# Reshaping a minibinder for a Rhizobium FCD domain-containing protein

The starting design is a helical minibinder of 92 residues that lays its first and third helices against an FCD domain-containing protein from Rhizobium.

Starting design: SEEKRRRLEQLQAIHQTAQERAEEVERNIDSEDAEEAFERNIGLATIFIAIAERILEETDDEEVKHQARKLITALKLFRWILEILLEARRNN

Target: MILSQVFQTQTTLNDDEVALCQRVFDHVALVKKITADAERQDLASRIIQSYQHGVKDEDSLLRLLIDFR

Here is the predicted structure of the unmutated complex.
């Protein structure tokens, strides 16, 4: 579970970056009909990890998470 | 400086407390009280964010700013994940 692991992050996100992650989550969850707790947690983790590894553009994140996964 | 040490200690205390709360939520994720725990910790995170943001605004020390920004990030992500869990339970 990723709940406590967020406190180990070394990356900083400002309010706009957090909002971007939230928008990507909402869009992907809606399009892919992700409703179960485990799938929603996995999606959030993948967004945070992708962002931390340099995929910071909203359209790039959406393509990655919708088109290839 | 003593002010720098005090601020870093405040940020570390918030970090440790929030991490312990997150671990507690994880241990009790399947309990009948889990939804209440999500709500309580959303509130806790909101309070801790406000405190950490005040420290960020008040300090001129770059290390304190950096640690505050990291903590605020972690707290906002913590709160967001709790909101996701709470929403899933209500829409189930």
């Amino acid at each position: 579970m990723i709940l406590s692991q967020v406190f180990q992050t070394q990356t900083t996100l400002n309010d706009d970056e957090v909002a971007l992650c939230q928008r990507v989550f909402d869009h992907v969850a809606l399009v892919k009909k992700i409703t179960a707790d485990a799938e929603r947690q996995d999606l959030a983790s993948r967004i945070i990890q992708s962002y931390q590894h340099g995929v910071k553009d909203e359209d790039s994140l959406l393509r990655l998470l919708i088109d290839f996964r | 400086s003593e002010e720098k040490r005090r601020r870093l200690e405040q940020l570390q205390a918030i970090h440790q407390t929030a991490q312990e709360r997150a671990e507690e939520v994880e241990r009790n994720i399947d309990s009948e009280d889990a939804e209440e725990a999500f709500e309580r910790n959303i509130g806790l995170a909101t309070i801790f964010i406000a405190i950490a943001e005040r420290i960020l605004e008040e300090t001129d020390d770059e290390e304190v700013k950096h640690q505050a920004r990291k903590l605020i990030t972690a707290l906002k992500l913590f709160r967001w994940i709790l909101e996701i869990l709470l929403e899933a339970r209500r829409n189930n």

Binder helix 1 covers target Leu3, Ser4 and Phe7. Helix 3 sets Leu77, Phe78, Trp80, Ile81 and Ile84 against a largely nonpolar surface, flanked by salt bridges to target Asp15, Asp37 and Arg40.

All structures and binding outcomes here are predictions, with no affinity measurements behind them. Each mutant is made from, and compared with, the best binder so far, called the template.

## E26D, I81F and A88G

After these mutations, how well is the binder predicted to bind?

Result: Probably better than before, so this becomes the template. Ile81 touches target Ile2 and Leu3, whereas the larger Phe81 spans Leu3, Val6, Ala44 and Ile48, plausibly filling nonpolar space. Asp26 retains the hydrogen bonds to target Leu3 and Ser4, and Gly88 hardly meets the target. No mutation can take sole credit.

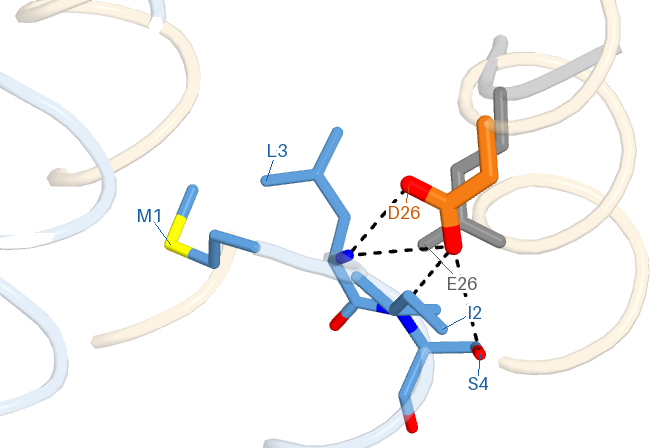
E26D (old side chain gray, new orange) beside target Met1, Ile2, Leu3 and Ser4 (blue). In every panel, a dashed line is a polar contact in that particular model; a bond that most other predictions lack is treated as absent in the text.

## W80F and F81M

Is this mutant predicted to be a poorer binder than the template?

Result: Yes, far poorer, with no reliable bound structure. The template's Trp80 lies against target Cys21, Gln22, Phe25, Ala44 and Ile48. A smaller ring there and a flexible methionine at 81 may leave this surface underfilled.

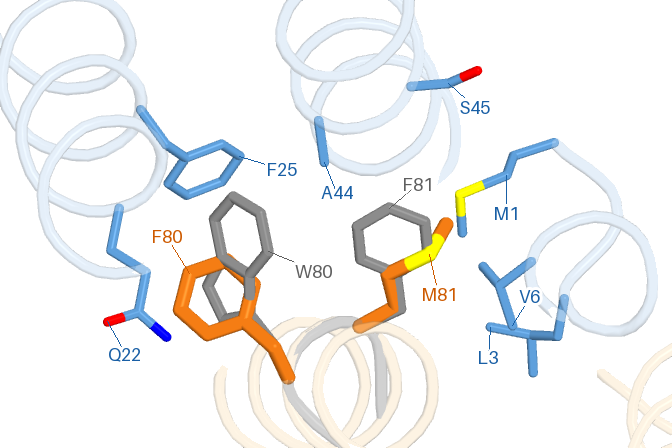
W80F and F81M overlaid on the template's pose, with target Leu3, Val6, Phe25 and Ala44.

## H15L, N41Q and G88A

Do these mutations weaken or strengthen the predicted grip?

Result: They weaken it. Leu15 still touches target Phe7, but its hydrocarbon side chain cannot replace the hydrogen bond from His15 to that residue's backbone. Binder Ala22 and Leu85 also lose target Leu3. Positions 41 and 88 make little or no contact either way.

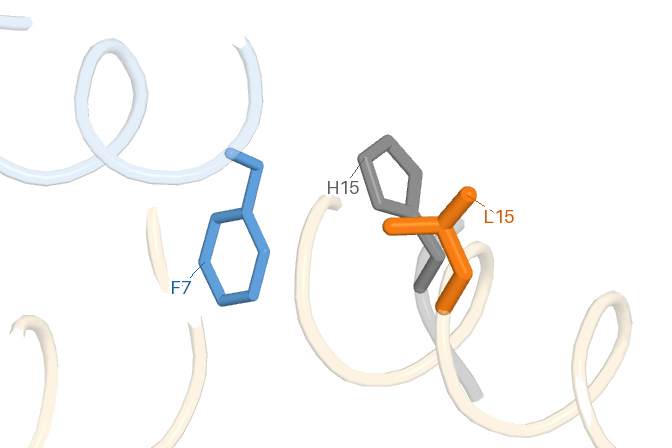
H15L beside target Phe7.

## L75G, F78Y and I84T

How well is this mutant expected to bind?

Result: Probably far less well; no dependable pose emerges. In the template, Leu75 and Phe78 cover target Phe7, and Ile84 meets target Phe25 and Arg40. Glycine removes a side chain and can loosen a helix, while threonine is smaller and more polar than isoleucine. Either could matter.

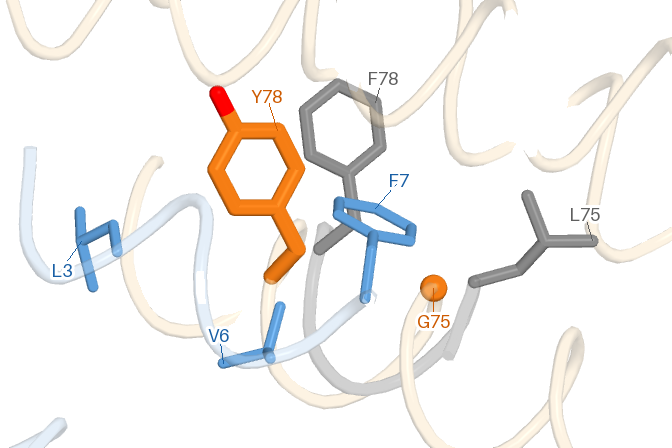
F78Y and L75G with target Leu3, Val6 and Phe7.

## H15R and F78Y

Do these mutations make a poorer binder in the model?

Result: No, a better one, and both are kept. Tyr78 adds target Val6 to the Leu3 and Phe7 contacts of Phe78. Arg15 preserves the hydrogen bond to the target's Phe7 backbone, though binder Arg89 loses its salt bridge. Tyrosine evidently can fit, which points to L75G or I84T in the previous mutant.

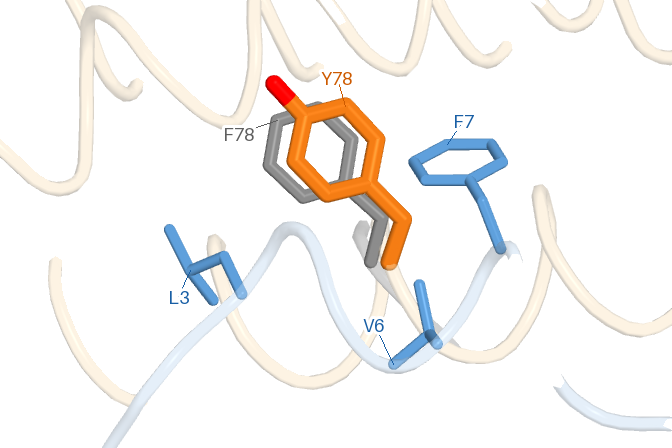
F78Y with target Leu3, Val6 and Phe7.

## R15A and L77K

Is the computed grip weakened or strengthened?

Result: Greatly weakened, leaving no credible pose. The template's Leu77 rests on target Val6 and Ile48, where burying a charged lysine is likely costly. Alanine also cannot supply the side-chain hydrogen bond of Arg15.

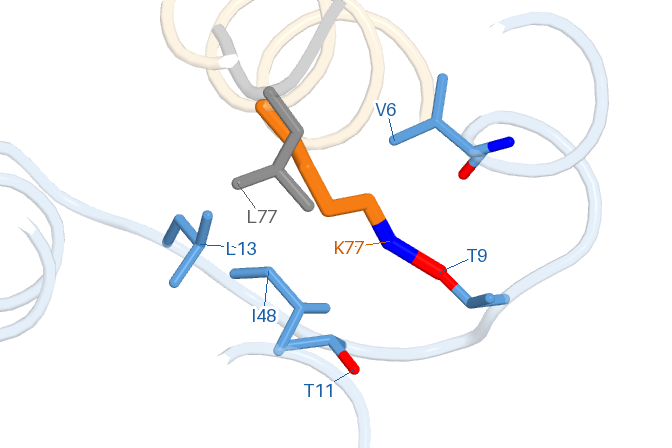
L77K among target Val6, Thr9, Thr11, Leu13 and Ile48.

## A18L and L82R

After these mutations, what binding is predicted?

Result: Probably better than before, giving a new template. Leu18 offers target Phe7 more nonpolar surface than alanine does, while Arg82, like Leu82, only grazes the target. Binder Arg15 trades its hydrogen bond for packing on target Phe7, and binder Gln19 and Ala74 gain target Leu3 and Val6 respectively. Helix 1 may be settling more snugly.

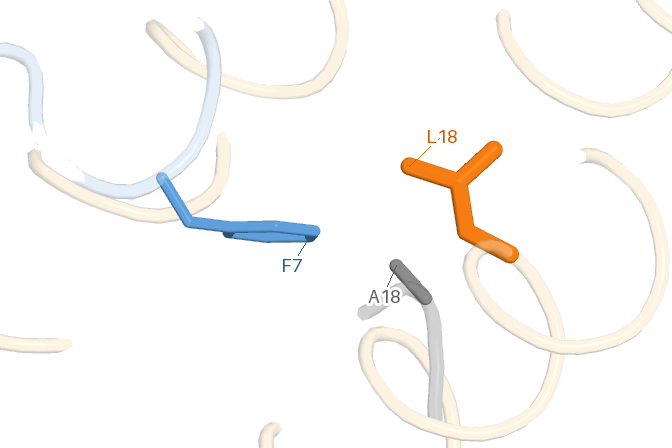
A18L beside target Phe7.

## L77I and F81I

Is this mutant expected to bind more poorly than the template?

Result: Yes. Phe81 reaches target Ile2, Val6, Ala44 and Ile48, but Ile81 keeps only Ile2. Ile77 holds target Leu13 and Ile48, exchanging Thr9 for Val6. The missing ring seems the likelier cause.

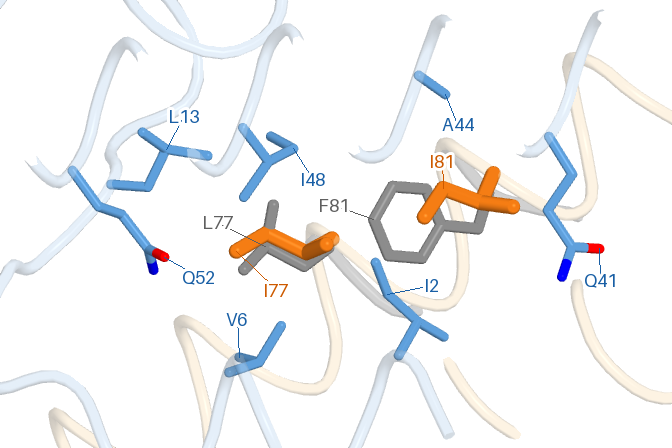
F81I and L77I with target Ile2, Val6, Leu13, Ala44 and Ile48.

## F81I and N92S

Do these mutations loosen or tighten the modelled grip?

Result: They loosen it. Ile81 lacks the ring's contacts with target Val6 and Ala44, and Ser92 gives up the touch of Asn92 on target Thr35. A repeated decline with F81I supports a preference for phenylalanine.

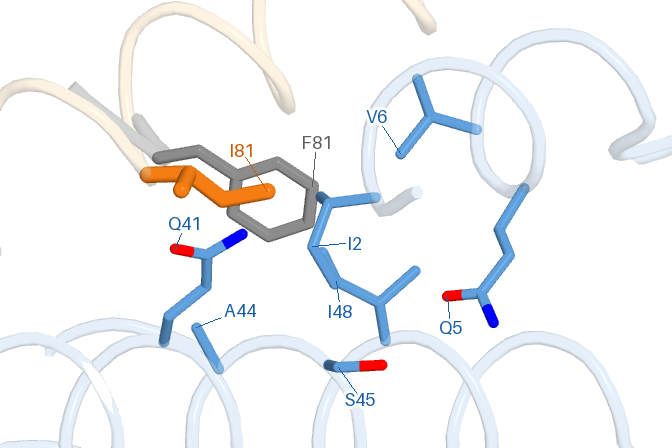
F81I with target Ile2, Val6, Ala44 and Ile48.

## R69L and R89K

How well is the binder predicted to bind now?

Result: Probably far less well. Leu69 packs against target Thr12, which Arg69 only brushes, and Lys89 keeps the template's salt bridge to target Asp37. Binder Tyr78 and Phe81 lose target Val6, but other contacts form, so the contacts do not explain so large a drop.

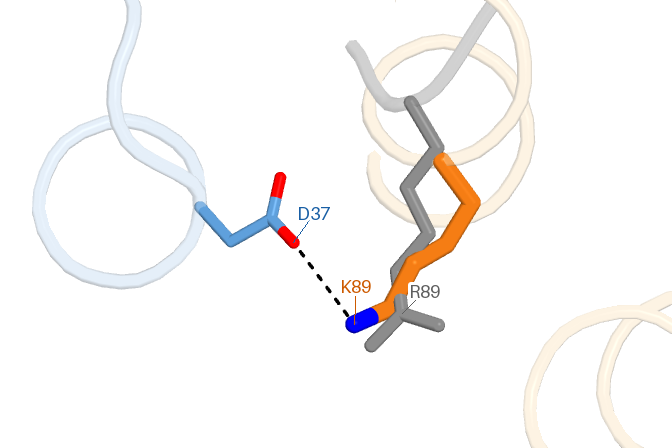
R89K beside target Asp37.

## W80F, F81L and I84V

Is the mutant a poorer binder by prediction?

Result: Yes, much poorer, and it cannot be placed reliably. The template's Trp80 stretches from target Val18 to Ile48 and hydrogen-bonds to Gln22, which a phenylalanine ring cannot do. All these side chains shrink, probably hollowing out the middle of the interface.

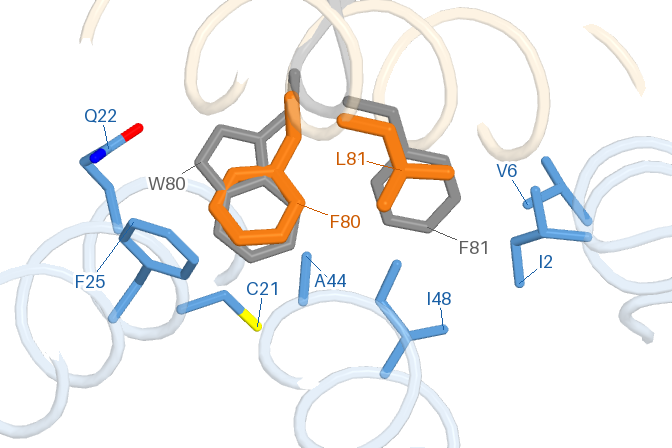
W80F and F81L with target Val6, Gln22, Phe25, Ala44 and Ile48.

## L77I and I84V

Is the predicted grip weakened or strengthened?

Result: Neither; it is essentially unchanged, and the template stays. Ile77 again swaps target Thr9 for Val6. Val84 loses packing on target Arg40 and Ala44 but keeps Phe25 and a backbone hydrogen bond to Arg40. Modest nonpolar substitutions appear tolerable here.

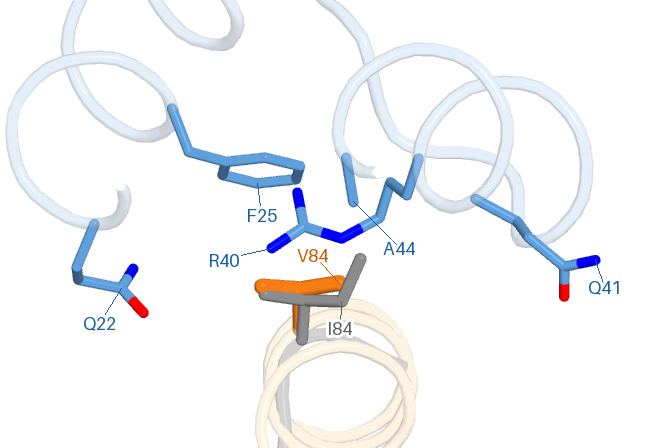
I84V with target Phe25, Arg40 and Ala44.

## G88Y and R89L

After these mutations, how well should the binder bind, according to the model?

Result: Probably far less well, with no trustworthy pose. Gly88 sits just off target Arg40, where a bulky tyrosine may not fit. Uncharged leucine also cannot replace the salt bridge from Arg89 to target Asp37.

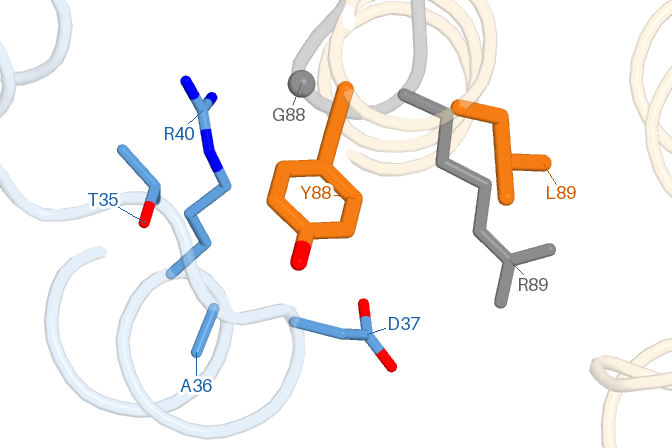
G88Y and R89L with target Thr35, Ala36, Asp37 and Arg40.

## R15K and W80M

Is this predicted to be a poorer binder than the template?

Result: Yes, by a wide margin; no convincing complex forms. Lysine preserves the charge of Arg15, which lies on target Phe7. Methionine lacks both the broad ring of Trp80 and its hydrogen-bond donor for target Gln22, making W80M the stronger suspect.

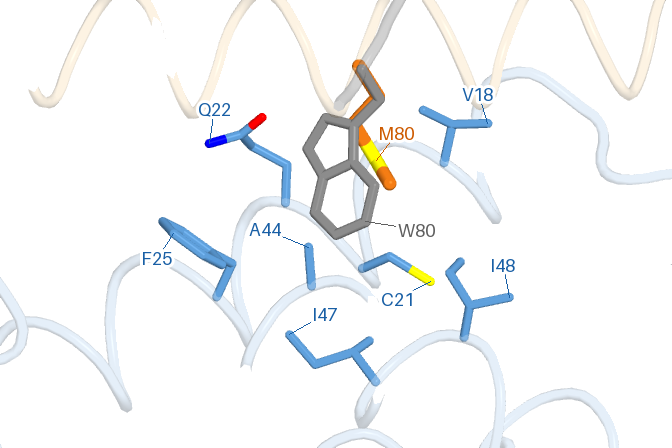
W80M with target Val18, Cys21, Gln22, Phe25, Ala44, Ile47 and Ile48.

## L85R and E87L

Do these mutations weaken or strengthen the computed grip?

Result: They weaken it sharply. Arg85 adds a salt bridge to target Asp37, which Leu85 merely touches, and also reaches target Gln41. Leu87 escapes the like charge of target Asp26 but forfeits the salt bridge from Glu87 to target Arg40. The charge pairs may not be interchangeable, though the contacts only partly explain the drop.

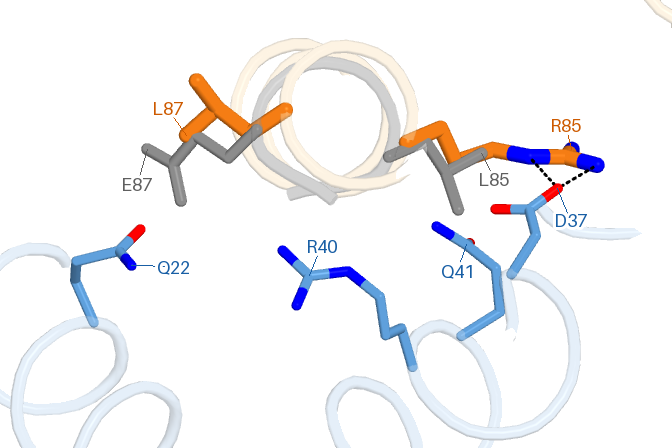
L85R and E87L with target Gln22, Asp37, Arg40 and Gln41.

## L77K and Y78L

What binding is expected after these mutations?

Result: Probably far poorer than before, with no settled pose. Lysine again brings charge to where Leu77 meets target Leu13 and Ile48, while Leu78 removes the ring covering target Ile2, Leu3 and Val6. Both L77K mutants fare alike, suggesting that position 77 should stay nonpolar.

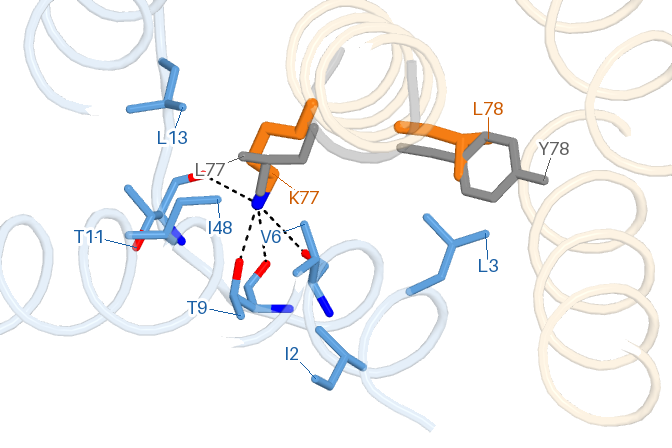
L77K and Y78L with target Ile2, Leu3, Val6, Leu13 and Ile48.

## W80F and F81L

Does the model make this mutant a poorer binder?

Result: Yes, far poorer, again without a reliable pose. Ile84 is intact this time, so shrinking Trp80 and Phe81 is enough. Lost coverage of target Ala44 and Ile48, which both rings touch in the template, is a plausible reason.

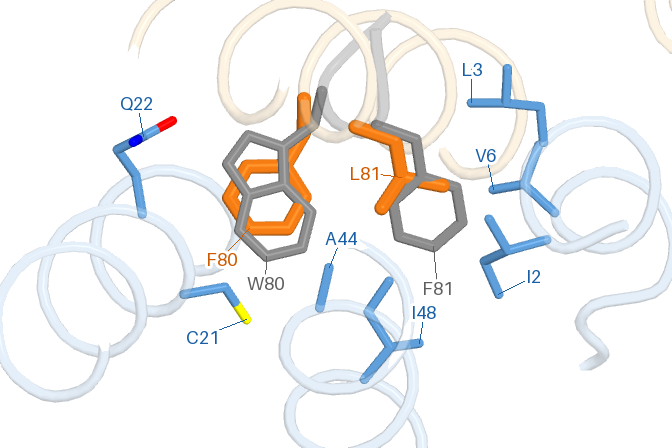
W80F and F81L with target Val6, Cys21, Gln22, Ala44 and Ile48.

## T73S and Y78F

Is the expected grip weaker or stronger?

Result: Weaker. Ser73 keeps the hydrogen bond to the target's Leu13 backbone and adds one to Thr11, but lacks threonine's methyl group and no longer packs on Leu13. Phe78 retains target Leu3 while losing Ile2 and Val6. The extra hydrogen bond apparently does not repay the lost packing.

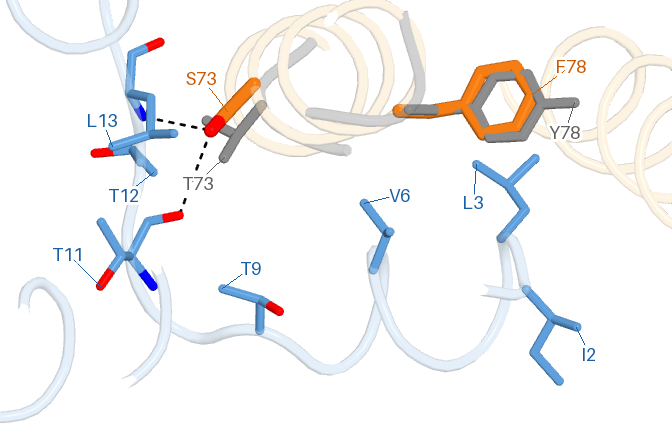
T73S and Y78F with target Ile2, Leu3, Val6, Thr11, Thr12 and Leu13.

## K70I and L77I

After these mutations, how well is the binder predicted to bind?

Result: Probably better than before, and both are kept. Lys70 has no lasting contact in the template, whereas Ile70 packs on target Phe7 and Gln10. Ile77 exchanges target Thr9 for Leu3, and binder Asp26 gains a hydrogen bond to target Gln41. Earlier L77I mutants show no gain, so added cover on target Phe7 is an attractive, though untested, explanation.

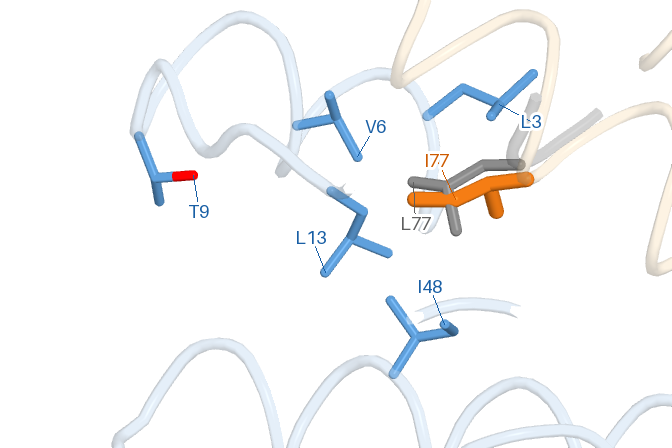
L77I with target Leu3, Val6, Thr9, Leu13 and Ile48.

## The final design

The K70I and L77I mutant is the best overall, predicted to bind far better than the start, with a confidently modelled interface. It also carries H15R, A18L, E26D, F78Y, I81F, L82R and A88G.

Final design: SEEKRRRLEQLQAIRQTLQERAEEVDRNIDSEDAEEAFERNIGLATIFIAIAERILEETDDEEVKHQARILITALKIYRWFREILLEGRRNN

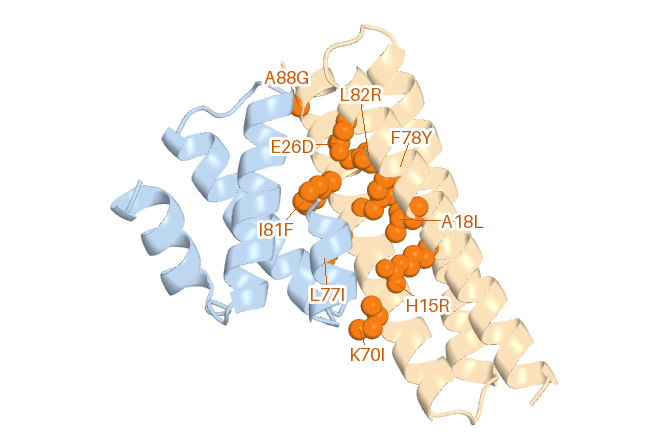
The final complex, target pale blue and binder pale orange, with side chains that differ from the start as orange spheres.

## What this target wants

The predictions favor large aromatic side chains at the center of binder helix 3. Trp80 covers the target surface around Phe25, Ala44 and Ile48 and hydrogen-bonds to Gln22. Beside it, Phe81 appears to outdo isoleucine. Binder position 77 suits leucine or isoleucine, 78 an aromatic ring, preferably tyrosine, and 84 isoleucine or valine.

Around this core, the favored designs place nonpolar Leu18 and Ile70 near target Leu3 and Phe7, and keep Thr73 against target Leu13. Binder Lys76, Glu87 and Arg89 pair with target Asp15, Arg40 and Asp37 respectively.

The predictions argue against replacing Trp80, shrinking Phe81, putting lysine at 77 or glycine at 75, adding bulk at 88, and removing the charges at 87 and 89. Because every mutant combines mutations, these preferences are inferences, best supported where a pattern recurs, as at 77, 80 and 81.